# Minibinder mutants against a Eubacteriales HPr domain-containing protein

The target is an HPr domain-containing protein from Eubacteriales, and the sequence may be one domain of it.

Target sequence: MKKTMNIRFESVDMVEKFSREIADFKGEFDLISGRKTIDARSFLGIFSLDLSRPLVLNAVTDDARAFDVFSYYQV

Starting binder sequence: SSNVSVQVFIDGELVVVDELPDVDVELEDGIVTITLNGKEFTEEYEDGVDLEFEFEVEGKTVTVAYNPEHRVALMKVGKNYLQVVIN

Co-folded model of the target and the binder:
């Protein structure tokens, strides 16, 4: 299953929580800001992005529960 | 100084500030140099290897997590963070 959504992180705690949750799911997850794409599993990679703007999450996973978790961050 | 982008978190929350902190991060010849409020701190780094270190400024511990792939330093002092990206 492949899904694209807009997400936003407003705090370090949100990034930490996202990082822990995504570690439990199998799949490929990319975060995109402008021309920059990073592996969403890279905690410090997330902090290389401009967090004042929405990010694009591209998620490829077989676990449908992942999309329920991601919806918390959706804007 | 280097061309850096800085984002500030107060008590963990991303904030918009009128005046950015006096911070710079430079990399050259296997050395990362952090300048903070006119003081300079250095640490050796390896290409492609994440680096964690700490230093003290005015009795406070600054913890640095640096990622050379993404050229980002996340610096923590108490509950506050500086996100510094080297452009």
């Amino acid at each position: 299953m492949k899904k694209t959504m807009n997400i936003r992180f407003e705090s370090v705690d949100m990034v930490e929580k996202f990082s822990r949750e995504i570690a439990d799911f199998k799949g490929e997850f990319d975060l995109i800001s402008g021309r920059k794409t990073i592996d969403a599993r890279s905690f410090l990679g997330i902090f290389s992005l401009d967090l004042s703007r929405p990010l694009v999450l591209n998620a490829v996973t077989d676990d449908a529960r992942a999309f329920d978790v991601f919806s918390y961050y959706q804007v | 100084s280097s061309n850096v982008s800085v984002q500030v978190f107060i008590d963990g929350e991303l904030v918009v500030v009128d005046e950015l902190p006096d911070v710079d991060v430079e990399l050259e010849d296997g050395i990362v140099t952090i300048t903070l409020n006119g003081k300079e701190f250095t640490e050796e780094y390896e290409d492609g290897v994440d680096l964690e270190f700490e230093f003290e400024v005015e009795g406070k511990t600054v913890t640095v997590a640096y990622n050379p792939e993404h050229r980002v330093a996340l610096m923590k002092v108490g509950k506050n963070y500086l996100q510094v990206v080297i452009n």

All structures and binding outcomes here are predictions from computed models, not measurements.

1. Introduced into the template (the best design so far, at first the starting binder), F9L produces a large loss in predicted binding. Binder Phe9, on strand 1, lies against target Ser11, Val12 and Phe47, while the mutant has no reliable bound pose. Leucine is still hydrophobic, but it probably cannot span these residues as the broad aromatic ring does.

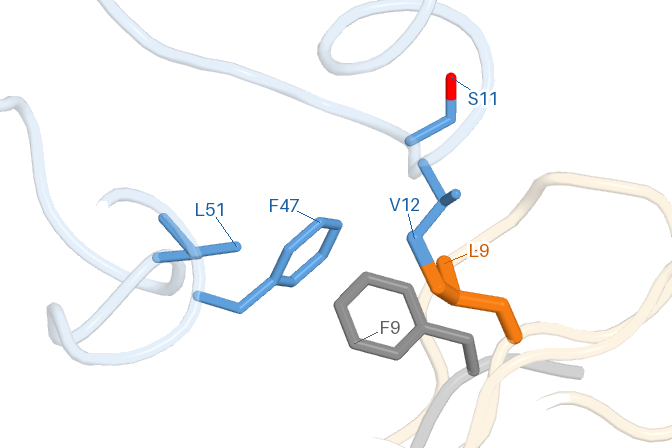
F9L beside target Ser11, Val12, Phe47 and Leu51, with the old side chain in gray, the new one in orange and the target residues in blue. The close-ups each come from a single predicted structure, whose polar contacts are dashed; the text follows the consensus of the predictions, so the two can differ.

2. The mutant with Q7H and N67L is predicted to bind far more loosely than the template. Binder Gln7 hydrogen-bonds to target Asp50 and the backbone of target Leu51, and binder Asn67 rests on target Leu44. The mutant cannot be placed with confidence. A rigid histidine may fail to reproduce the bonds of the flexible glutamine amide, although either change could be responsible.

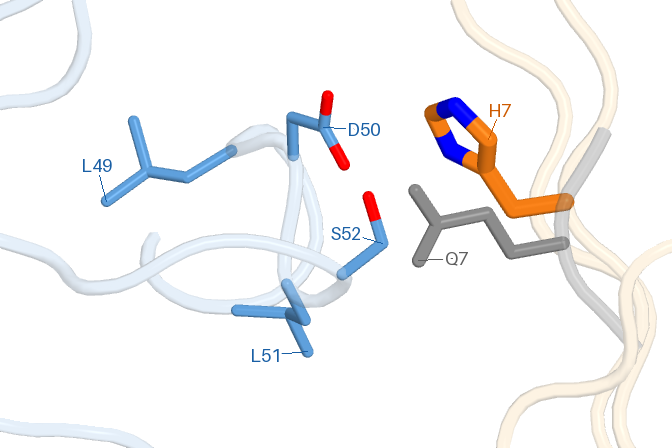
Q7H with target Leu49, Asp50, Leu51 and Ser52.

3. With E13D and L14M on the binder, predicted affinity falls far below the template's. Binder Glu13 only grazes target Glu10 and Ser11. Its loop neighbor Leu14 makes a backbone hydrogen bond with target Glu10 and sits against target Leu51 and Ser52. No dependable complex emerges, and losing the branched leucine is the likelier cause, though the pair does not isolate it.

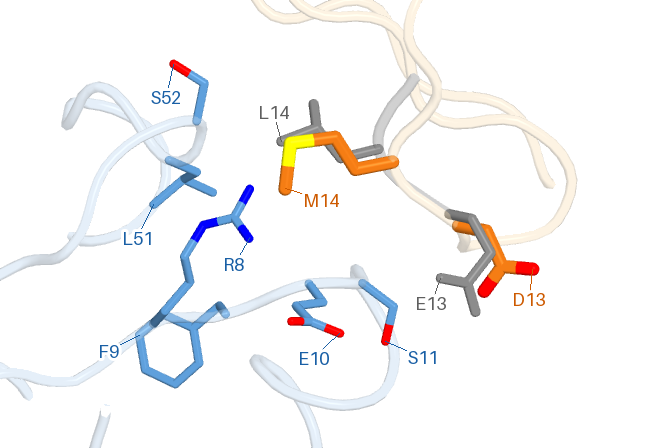
L14M and E13D with target Arg8, Phe9, Glu10, Ser11, Leu51 and Ser52.

4. Made together in the template, A65L and L74G cause a large drop in computed binding. Binder Ala65, on strand 6, touches target Leu44, while binder Leu74, on strand 7, meets Phe43, Leu44 and Phe47 of a target helix. The mutant's pose is uncertain. Glycine removes a hydrophobic side chain and tends to destabilize strands, which could mask whatever leucine does at position 65.

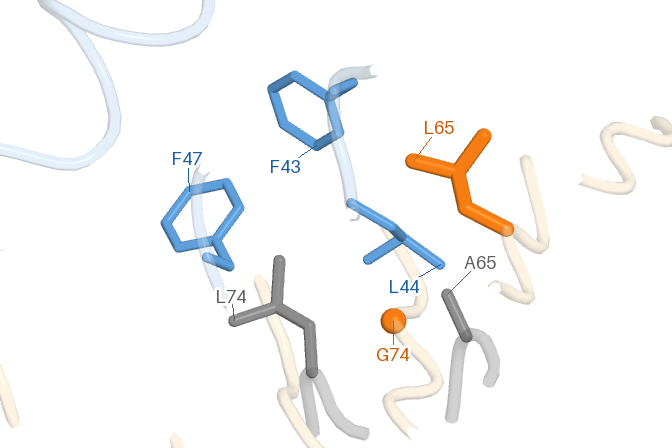
L74G and A65L with target Phe43, Leu44 and Phe47.

5. For Y66R with Y81F, the prediction is a much looser binder than the template. Binder Tyr66 scarcely reaches target Leu44, and binder Tyr81, on strand 8, leans on target Val12. These contacts do not explain why the mutant lacks a convincing pose, since phenylalanine keeps the ring. Arginine may disturb the binder's own fold, or the lost hydroxyl at position 81 may matter.

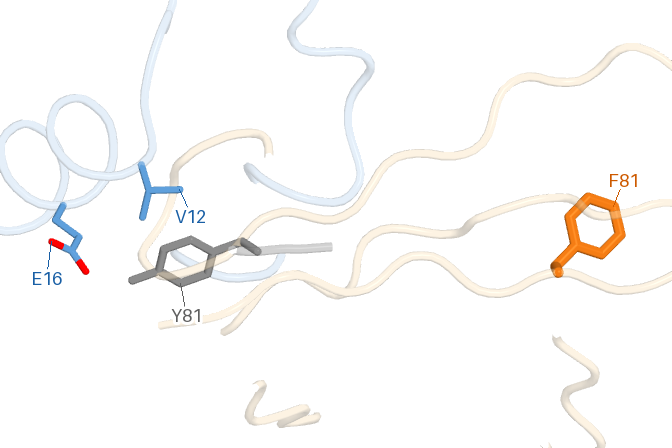
Y81F laid onto the template's pose, with target Val12 and Glu16.

6. With H70N on the binder, modeled affinity is sharply decreased relative to the template. Binder His70 reaches from a loop to target Ile38, Gly45 and Ser48, and the mutant has no well-defined position on the target. Asparagine can still form hydrogen bonds, so the loss suggests that the size and flat face of the ring matter here.

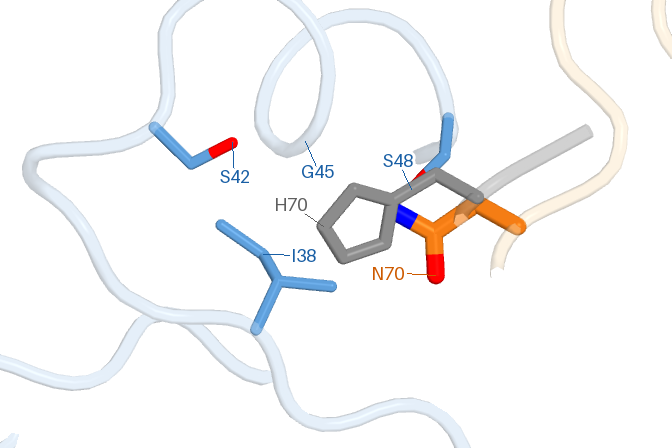
H70N with target Ile38, Ser42, Gly45 and Ser48.

7. Introducing F9L and L74A into the template greatly weakens predicted binding. Binder Phe9 and Leu74 both contact target Phe47, and between them also cover target Ser11, Val12, Phe43 and Leu44. Both side chains shrink, and no trustworthy pose remains. F9L is already very damaging alone, so the cost of alanine cannot be judged.

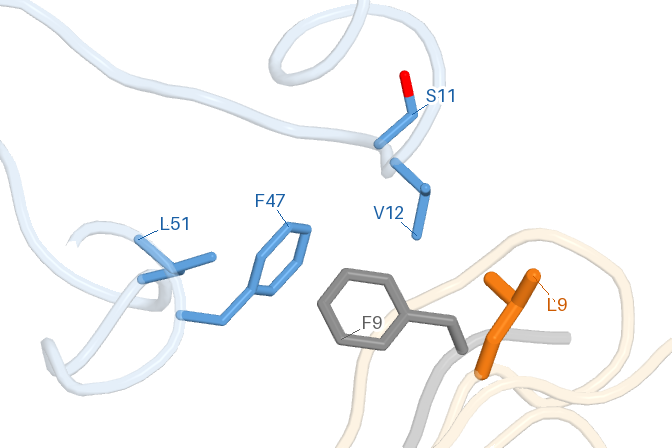
F9L laid onto the template's pose, with target Ser11, Val12, Phe47 and Leu51.

8. The mutant carrying G12L and H70R is expected to hold the target far less tightly than the template does. Binder Gly12 forms a backbone hydrogen bond with target Val12, and binder His70 fits against target Ile38, Gly45 and Ser48. The new contacts cannot be assigned reliably. Leucine may resist a loop shape open to glycine, and the long, charged arginine may fit poorly where the ring sits.

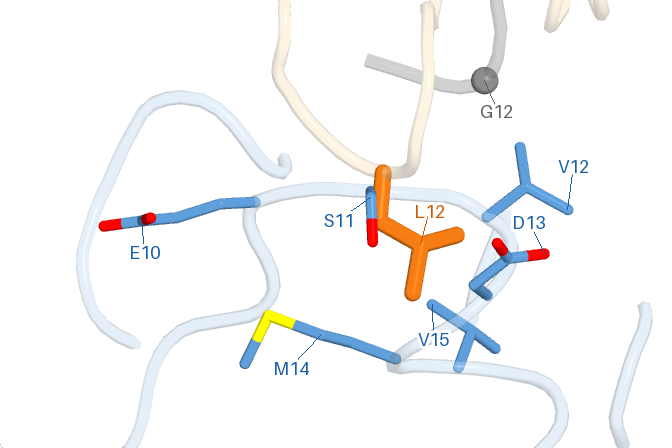
G12L laid onto the template's pose, with target Glu10, Ser11, Val12, Asp13, Met14 and Val15.

9. With L74H on the binder, computed affinity is much lower than the template's. Histidine puts a polar ring where binder Leu74 meets target Phe43, Leu44 and Phe47, and the mutant does not dock convincingly. Those side chains offer no good hydrogen-bond partner, so burying histidine among them is probably costly.

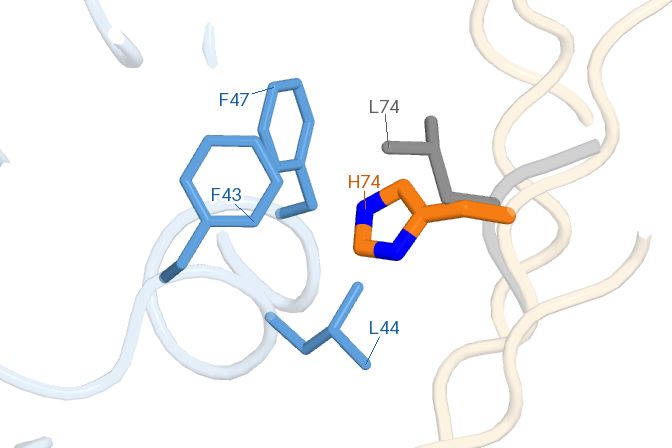
L74H laid onto the template's pose, with target Phe43, Leu44 and Phe47.

10. Placed in the template, Y81P produces a large predicted loss of binding. The change removes the binder ring that covers target Val12 and leaves no credible complex. Proline also lacks a backbone NH and fits strands poorly, so distortion of strand 8 may add to the damage.

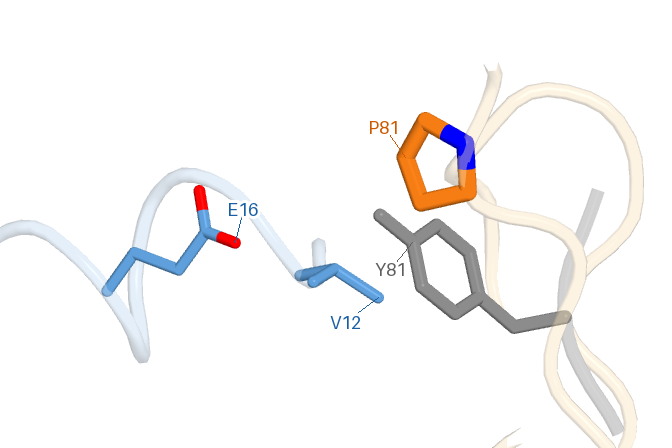
Y81P laid onto the template's pose, with target Val12 and Glu16.

11. N67F with L74H gives a binder predicted to be far looser than the template. Binder Asn67 and Leu74 both touch target Leu44, and the latter also meets target Phe43 and Phe47. As with L74H alone, the bound arrangement is unresolved. An aromatic ring at position 67 does not rescue the histidine, and its own effect is unknown.

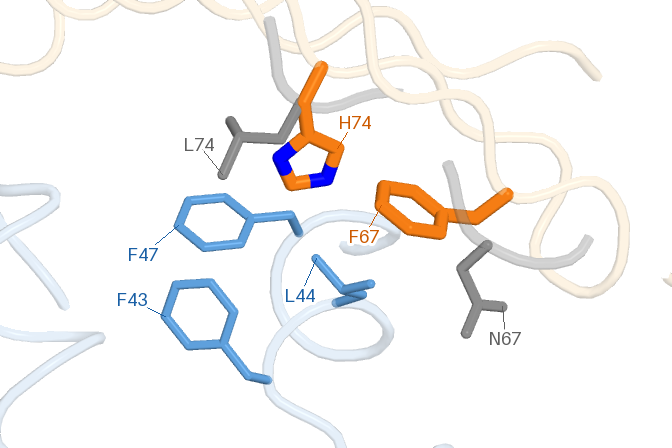
L74H and N67F with target Phe43, Leu44 and Phe47.

12. With A65M on the binder, predicted affinity is greatly increased relative to the template. Binder residue 65 contacts target Leu44 both before and after the change. The long, flexible methionine probably fills space around that leucine which alanine's methyl group leaves empty, improving the fit with the same partner. A65M is carried forward into the template.

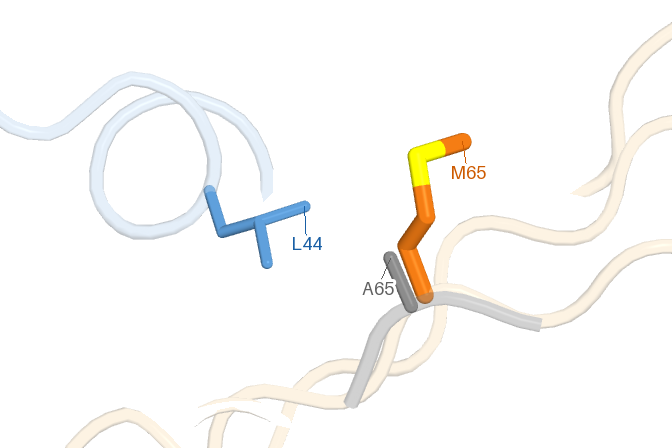
A65M with target Leu44.

13. Introduced into this template, L74I and Y81I bring a steep fall in modeled binding. Binder Leu74 lies on target Phe43, Leu44 and Phe47, and binder Tyr81 on target Val12, whereas the mutant has no secure placement. Isoleucine is hydrophobic and suits strands, so shape is the likelier problem at one or both sites: it branches closer to the backbone than leucine and lacks tyrosine's reach.

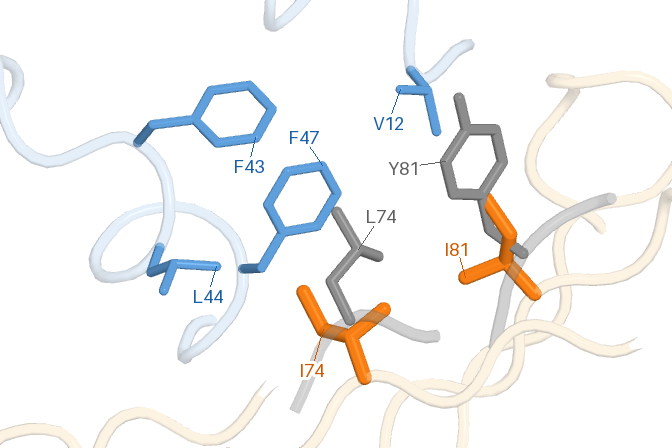
L74I and Y81I with target Val12, Phe43, Leu44 and Phe47.

14. The mutant with N67S and Q83V is predicted to bind about on par with the template. Binder Ser67 keeps the contact with target Leu44. Binder Val83 still touches target Phe47 but gives up glutamine's hydrogen bonds to the backbone of target Phe47 and Leu49. Elsewhere, binder Gln7 trades its bond to target Asp50 for one to the backbone of target Leu49, binder Lys79 gains a salt bridge with target Asp13, and binder Tyr81 gains a hydrogen bond to target Glu16. Binder Val72 and Leu74 lose contact with target Phe47 and Phe43, respectively. The gains and losses may cancel, and the template stays as it is.

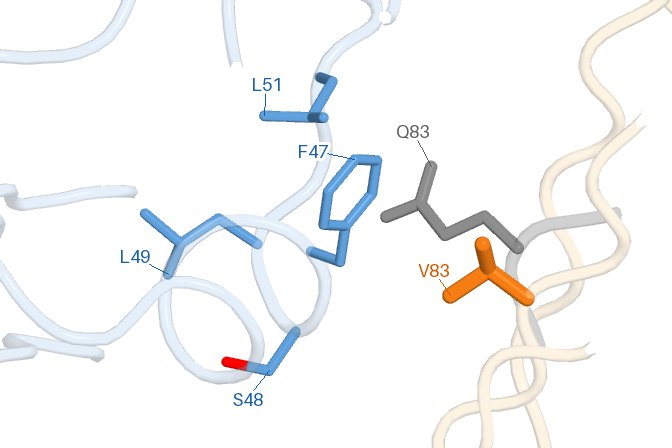
Q83V with target Phe47, Ser48, Leu49 and Leu51.

15. With H70S and Q83Y on the binder, expected affinity drops far below the template's. Serine removes the ring that meets target Ile38, Gly45 and Ser48, while bulky tyrosine replaces the amide bonded to the backbone of target Phe47 and Leu49. No reliable pose results. Shrinking residue 70 could be enough, as H70N suggests, but crowding at position 83 may contribute.

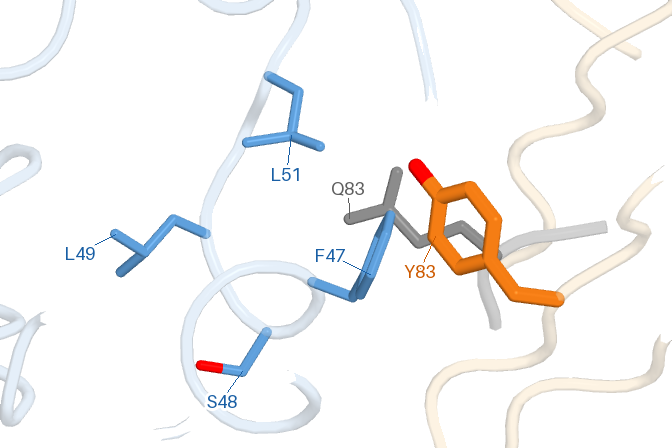
Q83Y with target Phe47, Ser48, Leu49 and Leu51.

16. Put into the template, V85K produces a large loss in computed binding. Binder Val85, on strand 8, sits against target Ser48, and the mutant's position on the target is uncertain. A long, charged side chain may not fit this spot, and nearby target Lys36 could repel it.

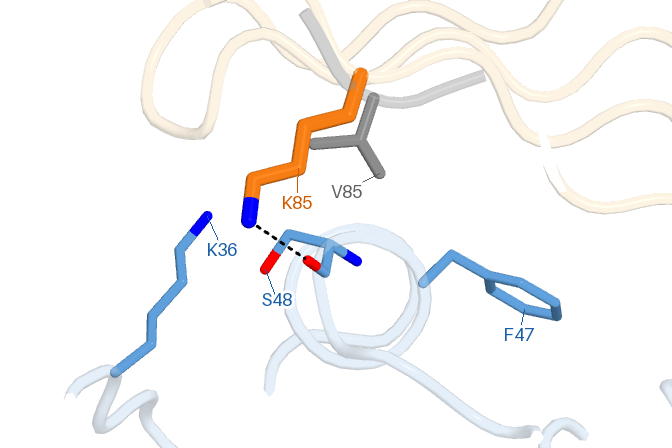
V85K with target Lys36, Phe47 and Ser48.

17. For Q7S with G12Y, the predicted outcome is much looser binding than the template's. Binder Ser7 makes no lasting target contact, so the bonds to target Asp50 and Leu51 disappear. Binder Tyr12 only brushes target Ser11 and lacks glycine's backbone bond to target Val12. Binder Leu14, though unchanged, loses its backbone bond to target Glu10 and its contacts with target Leu51 and Ser52, which suggests that the loop has pulled away. Binder Asp50 now touches target Leu44, and binder Tyr81 rests on and hydrogen-bonds to target Glu16, but these gains do not compensate. Neither change can be blamed alone.

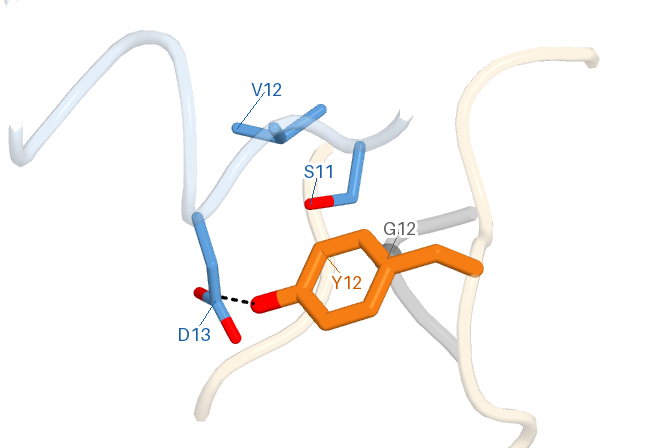
G12Y with target Ser11, Val12 and Asp13.

18. With E58D and N67S on the binder, predicted affinity is increased relative to the template. Binder residue 58, in a loop, has no persistent target contact in either form, and residue 67 stays against target Leu44. Binder Asp50 and His70 now also reach that leucine while binder Leu74 leaves it, and His70 gains a hydrogen bond to target Ser42. The smaller serine may let the binder settle differently around the target helix. However, N67S gives no net gain when paired with Q83V, and an indirect effect of E58D cannot be excluded. Both changes are carried forward.

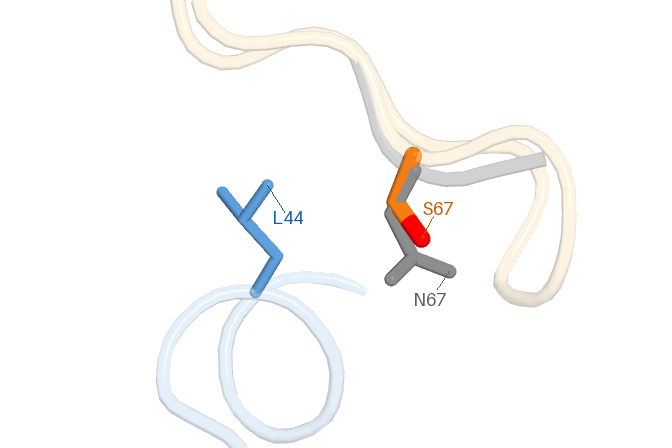
N67S with target Leu44.

The best design overall is mutant 18, which carries E58D, A65M and N67S. It is predicted to bind far better than the starting binder, and its interface is modeled with confidence.

Final binder sequence: SSNVSVQVFIDGELVVVDELPDVDVELEDGIVTITLNGKEFTEEYEDGVDLEFEFEVDGKTVTVMYSPEHRVALMKVGKNYLQVVIN

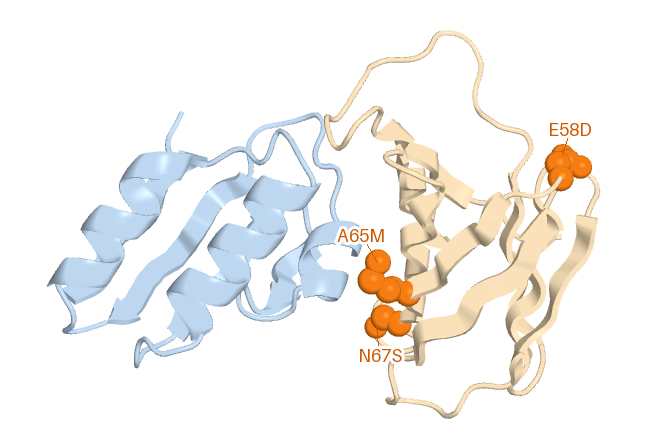
The whole final complex, with the target in pale blue, the binder in pale orange and the side chains changed by E58D, A65M and N67S as orange spheres.

The predictions favor a binder that fits closely over the hydrophobic helix face formed by target Phe43, Leu44 and Phe47. On the binder, that means methionine at 65, the only change shown to help on its own, along with nonpolar Val72 and Leu74. A small serine at 67 is favored in combination with Asp58. Aromatic binder residues Phe9 and Tyr81 cover target Val12, with Phe9 also reaching target Phe47, and compact binder Val85 sits on target Ser48.

Around this patch, the models favor polar groups with enough reach. In the final design, binder Gln7 bonds to target Asp50, Ser52 and the Leu51 backbone, and binder His70 bonds to target Ser42 while its ring lies on target Ile38, Leu44 and Gly45. Binder Gly12 and Leu14 pair with the backbone of target Val12 and Glu10. Binder Gln83 also bonds to the target backbone, although valine is tolerated there alongside N67S.

The single changes argue against shrinking binder residues 9 or 70, and against a polar ring at 74, proline at 81 or lysine at 85. Less certainly, because the evidence comes from paired changes, the predictions also disfavor replacing binder Gln7, trimming or reshaping Leu74, and altering the loop from Gly12 to Leu14.